Mutations in a Minibinder Modelled Against EthD

The target was the ethyl tert-butyl ether degradation protein EthD from Hirsutella.

Target sequence: MPAIVMITYARSPDLQFNHSHYYSTHMPLCNQKWAKYGFQSWDVVEMTEDSPYALMCVMRWTSMEAYQKAMQEEGAEIMADIKNFTNVRPVALKGTVKEQWSAGK

Starting binder, 75 residues: MTEKQKEKLKELFEKLVLEAKEEGTDFSFPDLFDMMTSEDNEELEEFERELGIQLLPDNLDAIIDIFFEVKKELS

Folding the sequences together gives this model.
Amino acid sequence: MPAIVMITYARSPDLQFNHSHYYSTHMPLCNQKWAKYGFQSWDVVEMTEDSPYALMCVMRWTSMEAYQKAMQEEGAEIMADIKNFTNVRPVALKGTVKEQWSAGK
Amino acid sequence: MTEKQKEKLKELFEKLVLEAKEEGTDFSFPDLFDMMTSEDNEELEEFERELGIQLLPDNLDAIIDIFFEVKKELS
Repeated sequence: MPAIVMITYARSPDLQFNHSHYYSTHMPLCNQKWAKYGFQSWDVVEMTEDSPYALMCVMRWTSMEAYQKAMQEEGAEIMADIKNFTNVRPVALKGTVKEQWSAGK
Repeated sequence: MTEKQKEKLKELFEKLVLEAKEEGTDFSFPDLFDMMTSEDNEELEEFERELGIQLLPDNLDAIIDIFFEVKKELS
């Protein structure tokens, strides 16, 4: 079953977030390292002002097992890059897709 | 990180790895990432407060090195 992994960055007065590094280096590193492990897509979402999160990355994977394998094999290098774009600890939320619908059929 | 902080972190990782082995499981790098990115992890927050550090994001190189050292020693 497909999996979704959401990486969130909390809103705070002290938040530092380097969007240029994130889009030009961090996310391409994820693409490069994780493509062979069933990493399917991502969206970076600027959250609305009423949200406790400033930004969220929504990642889609072929399965939870695929995500876990990718983290096992390549996650350390990707995790080590976090300090290069933010000063906050990310919070990861994840689950398995049970139902889905898309308009466009 | 100071040498004292590194020793305390190593002790934490040793505990987690050994507890998993006792239960017939493995405490892996994905498990470490899950622990460090969990919402409202009071145990981790208390550990960070006692040591006076924020583990993510600034101390990641040391964290990774210590974790894999422990995995190797206890494998």

All structures and binding changes described here were predicted by computation, not observed in experiments.

The combination of F29W, F33N and S38W was likely a large setback. In the starting binder, F29 lay against target M71, G75, A76 and M79, F33 shared the methionines, and S38 made a backbone hydrogen bond to target R89. The variant could not be placed reliably on the target, so there were no new contacts to read, and no single mutation could be blamed.

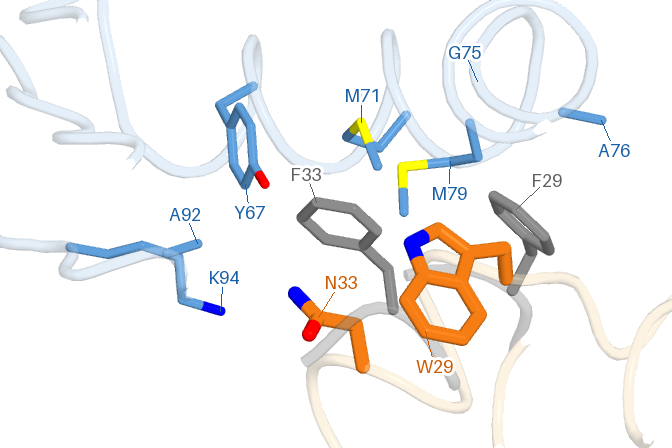
F29W and F33N near target M71, G75, A76 and M79, with old side chains gray, new ones orange and target residues blue. Throughout, dashed lines are the polar contacts of just the one model drawn; some don't hold up in repeat predictions, and the text doesn't count them.

Per the model, D34L with I64L probably lowered affinity for the target. Binder D34 had formed a salt bridge with target K94, which the uncharged leucine only grazed. Binder L64 kept the isoleucine's contact with target A76 and added A80. Since a hydrocarbon cannot replace a carboxylate beside lysine, the lost charge pair was the more plausible cause.

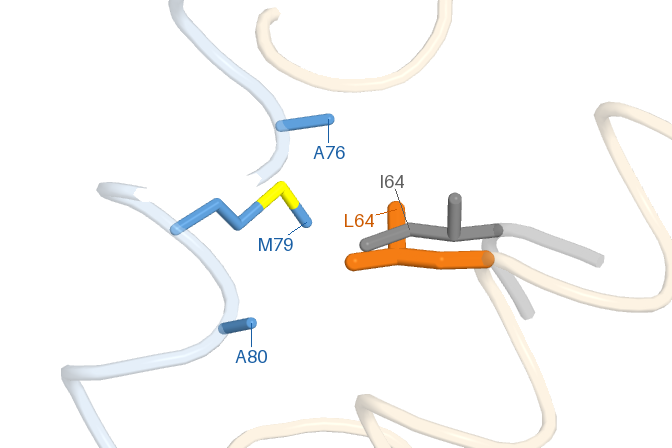
I64L beside target A76, M79 and A80.

In the variant with L56N and P57R, predicted recognition of the target was essentially intact. Binder L56 had rested against target R89, whereas asparagine found no lasting partner. P57, in the binder's fourth helix, had nestled among target I82, K83, N87 and V88; arginine lay along the more polar K83, T86 and N87. New contacts elsewhere, including binder M36 with target M79, may have offset the losses. The starting design remained the running best.

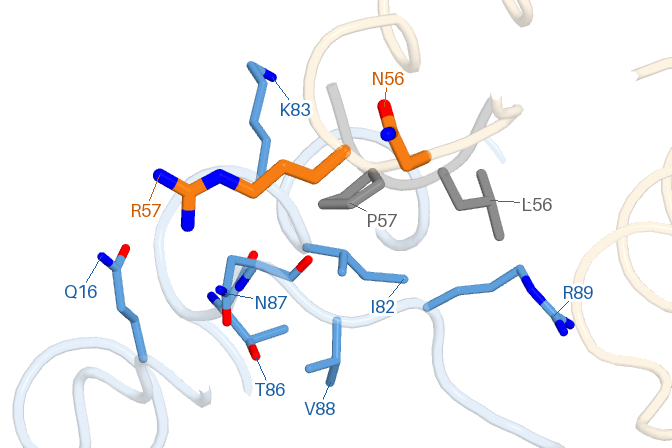
P57R and L56N with target I82, K83, T86, N87, V88 and R89.

The variant with E39G and I64L looked, in the model, like neither a better nor a worse binder than the running best. Glycine gave up most of the contact between binder loop residue E39 and target V91, while L64 touched target A80 instead of A76. Target R89 lost its hydrogen bond with binder S38 but gained a salt bridge with binder E48. The apparent tolerance of I64L strengthened the suspicion that D34L had caused the earlier decline.

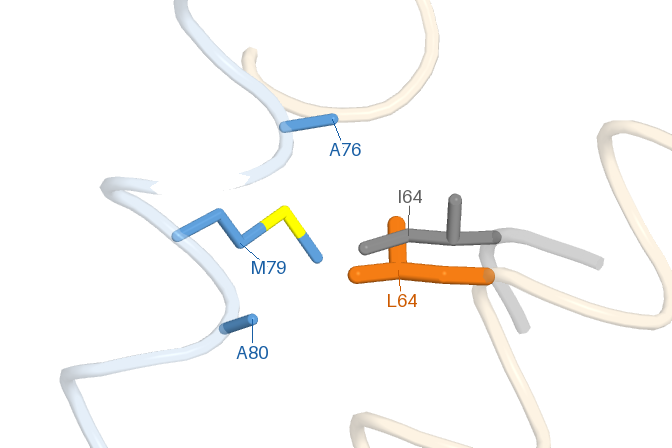
I64L with target A76, M79 and A80.

In terms of predicted binding, F29Y, F33Y and P57V together were a long step backward from the running best. Both binder phenylalanines had lain against target M71 and M79, and the proline against I82 and its neighbors. Tyrosine hydroxyls can be costly to bury on such a nonpolar surface, but the variant yielded no dependable bound structure in which to check that explanation.

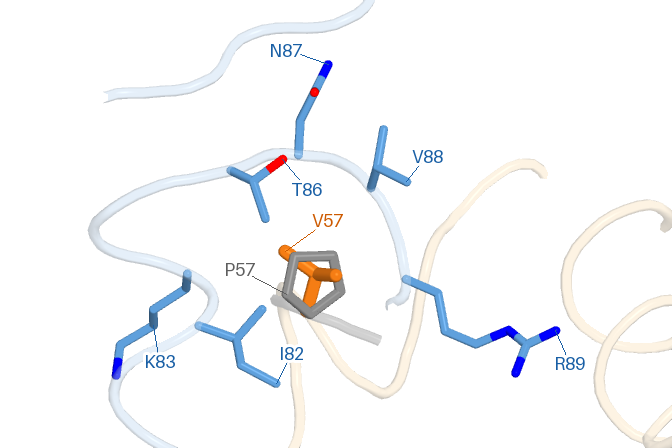
P57V near target I82, K83, N87 and V88.

For P30V, F33N and L44M together, the prediction was enhanced binding. In the binder's second helix, P30 had touched target M71 and Q72. Valine touched Q68 and M71 and made a backbone hydrogen bond to Q72, as binder F29 now did too. Unlike proline, valine has a backbone NH to donate, which may have helped. N33 still reached target M71 and M79, so an aromatic ring was not essential there, and position 44 stayed off the interface. The mutations could not be credited separately, and all were carried forward in the new running best.

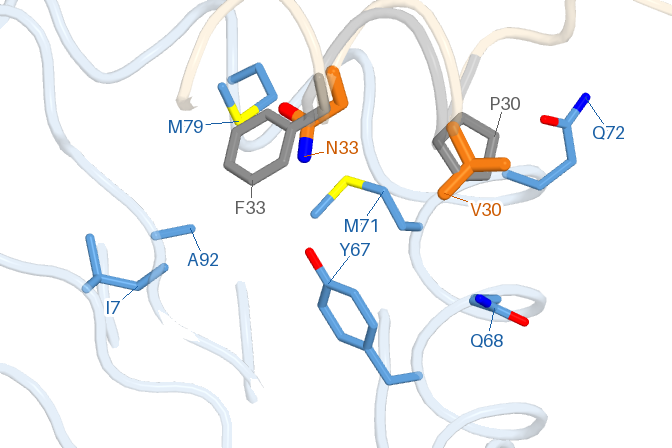
F33N and P30V with target Q68, M71, Q72 and M79.

F67W was likely a major setback. Neither residue at this position in the binder's fourth helix kept in contact with the target. Elsewhere, binder T37, N41 and L60 lost their respective contacts with target P90, R89 and I82, although L60 gained M79. The larger indole may have disturbed the binder's own packing, but the interface offered no direct explanation.

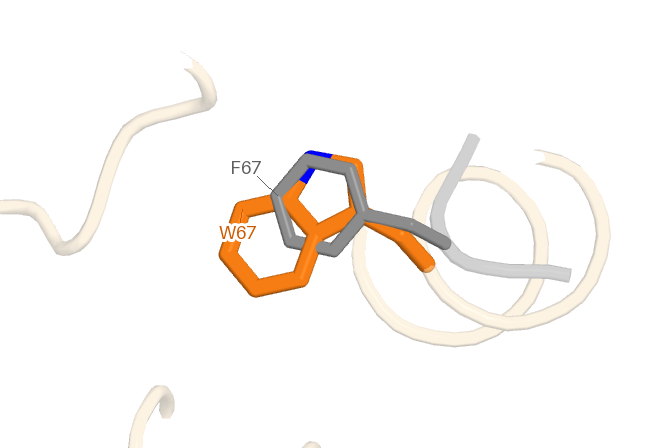
F67W, with no target residue close enough to be drawn.

According to the model, D26T probably lowered affinity sharply. Position 26, in the loop before the binder's second helix, had no steady target partner before or after. Binder N41 again slipped from target R89, and L60 traded I82 for M79. These shifts hardly explained so large a loss; the aspartate may have helped shape the loop leading to binder F29.

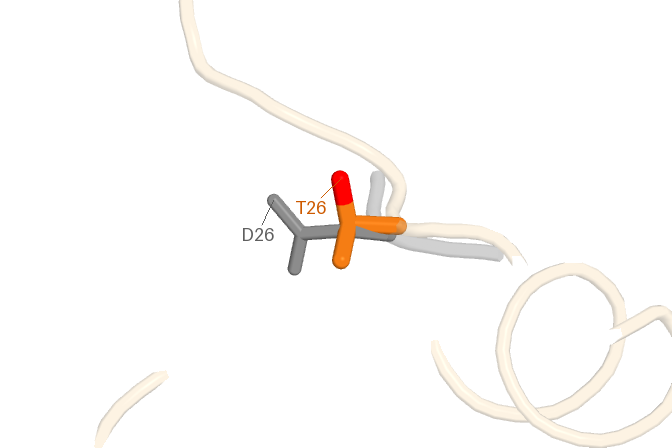
D26T, with no target residue within drawing range.

In the variant with E43N and Q54K, predicted recognition of the target was better. Position 43 lay in the binder's third helix and position 54 in a loop, and neither engaged the target consistently before or after mutation. The pair made the binder less negatively charged, but the contacts did not account for the gain. Both mutations were retained in the new running best.

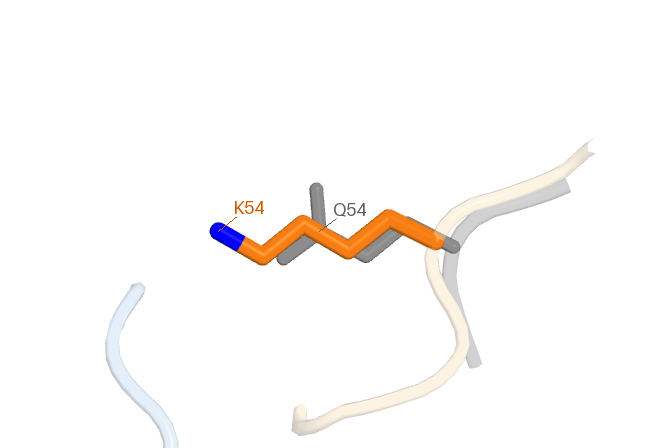
Q54K, with no target residue near enough to appear.

The variant with S38E and I64W looked like a much worse binder than the running best in the prediction. Binder E38 preserved the serine's backbone hydrogen bond to target R89. I64 had fitted against target A76 and A80, whereas tryptophan touched A76 and M79 and hydrogen-bonded to the A76 backbone. Binder N33 lost target M79, and N41 lost its hydrogen bond to R89. The indole may have been too bulky for this alanine-lined helix face, though the glutamate could also have contributed.

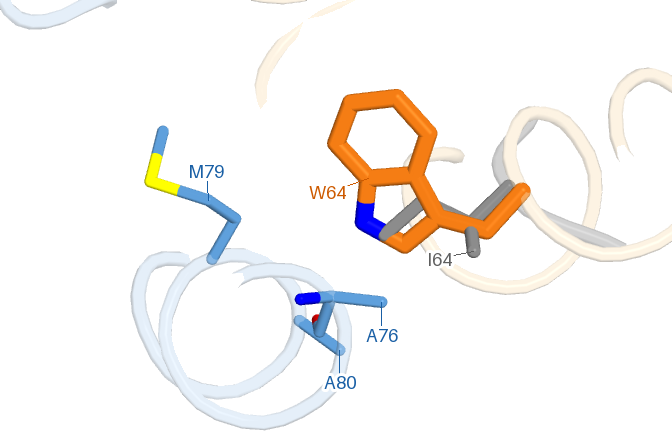
I64W beside target A76, M79 and A80.

For computed binding, F29Y with V30S was a large step backward from the running best. Binder Y29 still covered target M71, G75 and A76 and reached M79, while the smaller, polar S30 touched M71 and Q72 but lost the valine's contact with Q68. The backbone hydrogen bonds from both positions to target Q72 disappeared. Both variants containing F29Y had now fared badly, suggesting that the hydroxyl was unwelcome, although it was never tested alone.

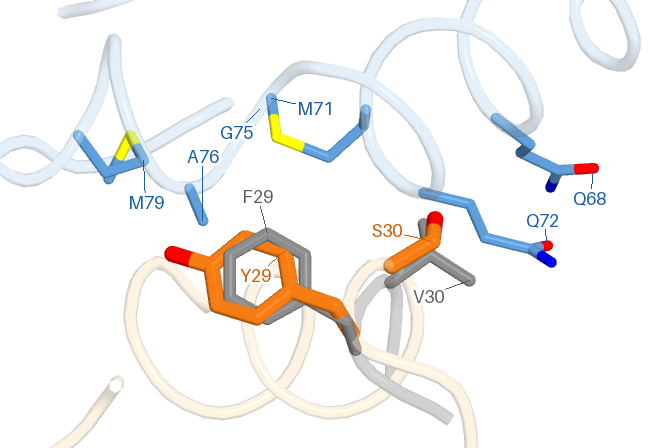
F29Y and V30S with target Q68, M71, Q72, G75, A76 and M79.

The prediction for S38W with P57N was reduced binding. Binder W38 lost the serine's backbone hydrogen bond to target R89 and found no replacement, and binder N41 also let go of R89. N57 hydrogen-bonded to the backbone of target T86 and V88, but of the proline's packing partners it kept only K83. Since position 57 had earlier accepted arginine, and both variants containing S38W had suffered, the tryptophan was a reasonable but unproven suspect.

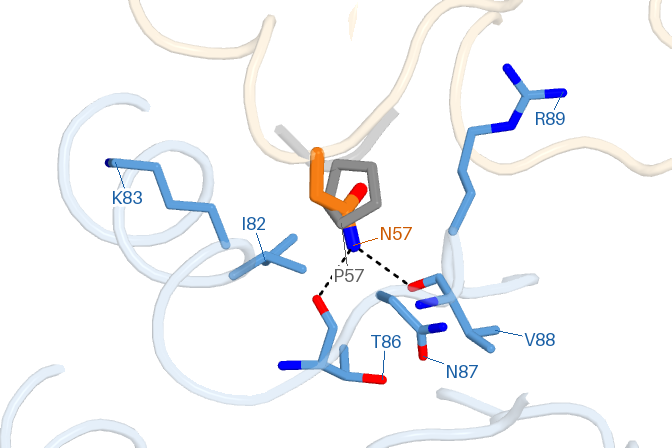
P57N among target I82, K83, T86, N87 and V88.

E39L was likely a severe setback. Binder E39 had leaned on target V91, and leucine might seem a natural partner for valine, yet the model could not settle on a bound arrangement. Glycine had been tolerated here in an earlier design, so the problem was perhaps the added hydrophobic group more than the missing carboxylate. No contacts were available to confirm this.

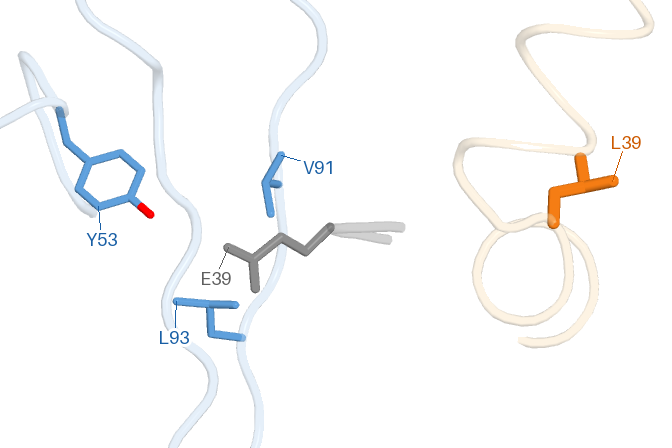
E39L laid onto the earlier design's pose, near target Y53, V91 and L93.

Per the model, D61Y probably weakened affinity for the target. D61, in the binder's fourth helix, had lightly brushed target A80 and K83, and tyrosine brushed only A80. The ring thus bought no substantial packing, while removing a negative charge near the lysine, which may explain the decline.

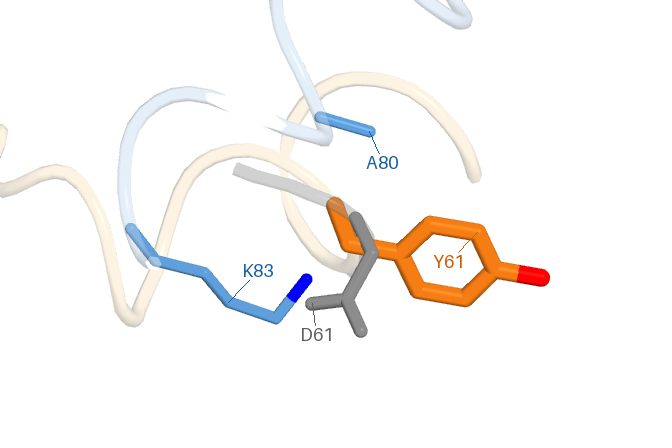
D61Y near target A80 and K83.

In the variant with F29A and D58E, modelled recognition of the target was far poorer. Binder F29 had spread across target M71, Q72, G75 and A76, where the glycine and alanine leave room for a ring. Alanine scarcely reached M71 and Q72, and the backbone hydrogen bonds from binder positions 29 and 30 to Q72 were lost. Binder position 58 only skimmed target K83 with either acid, so removal of the ring was the likelier cause.

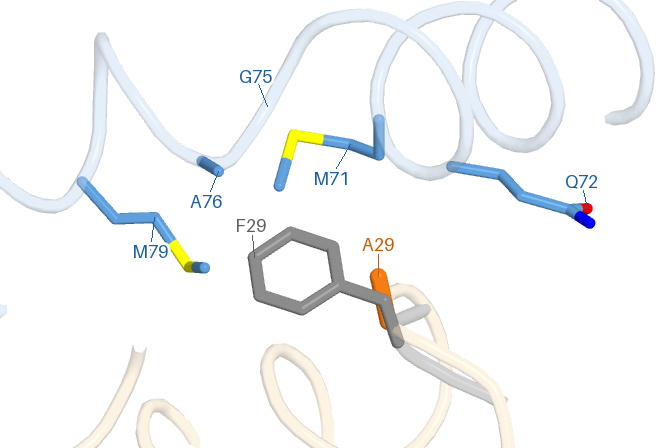
F29A facing target M71, Q72, G75, A76 and M79.

The M36W variant looked like a better binder than the running best in the model. M36, in the binder's second helix, had contributed a backbone hydrogen bond to target R89. Tryptophan kept that bond and also settled against target M79, I82, R89 and P90. The broad indole apparently filled a largely nonpolar space between the target's helix and loop, outweighing losses such as the contact of binder N33 with M79. M36W was carried forward in the new running best.

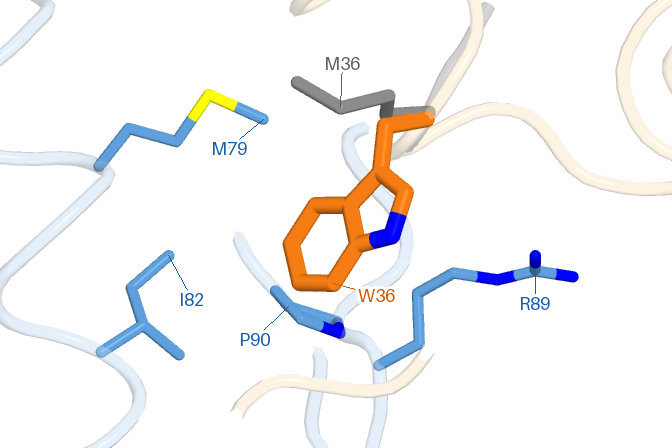
M36W with target M79, I82, R89 and P90.

In terms of expected binding, I64P was a long step backward from the running best. Binder I64 now rested on target M79 and A80, whereas proline reached only A76. Binder P57 also lost target T86, and F68 lost A76. Proline cannot donate a helical backbone hydrogen bond, so it probably distorted the binder's fourth helix as well as covering less of the target.

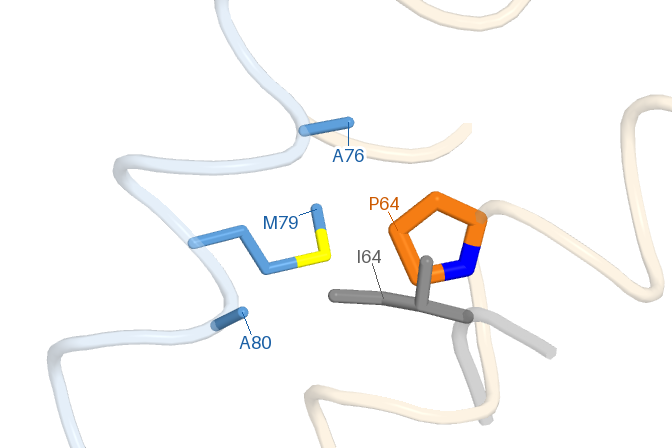
I64P beside target A76, M79 and A80.

The best design overall carried P30V, F33N, M36W, E43N, L44M and Q54K. It was predicted to bind far better than the starting design, and its interface was modelled with confidence.

Final binder: MTEKQKEKLKELFEKLVLEAKEEGTDFSFVDLNDMWTSEDNENMEEFERELGIKLLPDNLDAIIDIFFEVKKELS

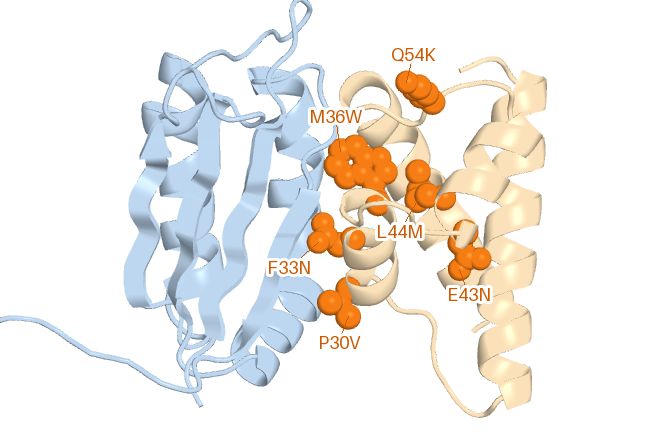
The whole final complex, with the target pale blue, the binder pale orange and side chains that differ from the start as orange spheres.

The predictions favored a binder that covered the target's nonpolar surface with side chains of well-matched size. Phenylalanine at binder position 29 lay over target M71, G75, A76 and M79, and tryptophan at 36, the only gain traced to a single mutation, reached M79, I82, R89 and P90. Valine at 30 and asparagine at 33 met target M71. On the binder's fourth helix, compact P57 sat against target I82 through V88, although arginine was tolerated, while hydrophobic L60, I64 and F68 covered A76, M79, A80 and I82.

Polar contacts framed this patch. The favored design had hydrogen bonds from binder S28 and the backbone at 29 and 30 to target Q72, from the W36 backbone to R89, and between the backbones of binder T37 and target A92. Acidic residues at binder positions 34 and 61 paired with target K94 and K83, respectively.

The predictions argued against replacing those acids with nonpolar or aromatic residues, and against proline at binder position 64 or leucine at 39. Variants that changed F29, enlarged S38 or put tryptophan at 64 also fared poorly, though always with accompanying mutations. Binder D26 and F67 appeared worth keeping even though neither steadily touched the target.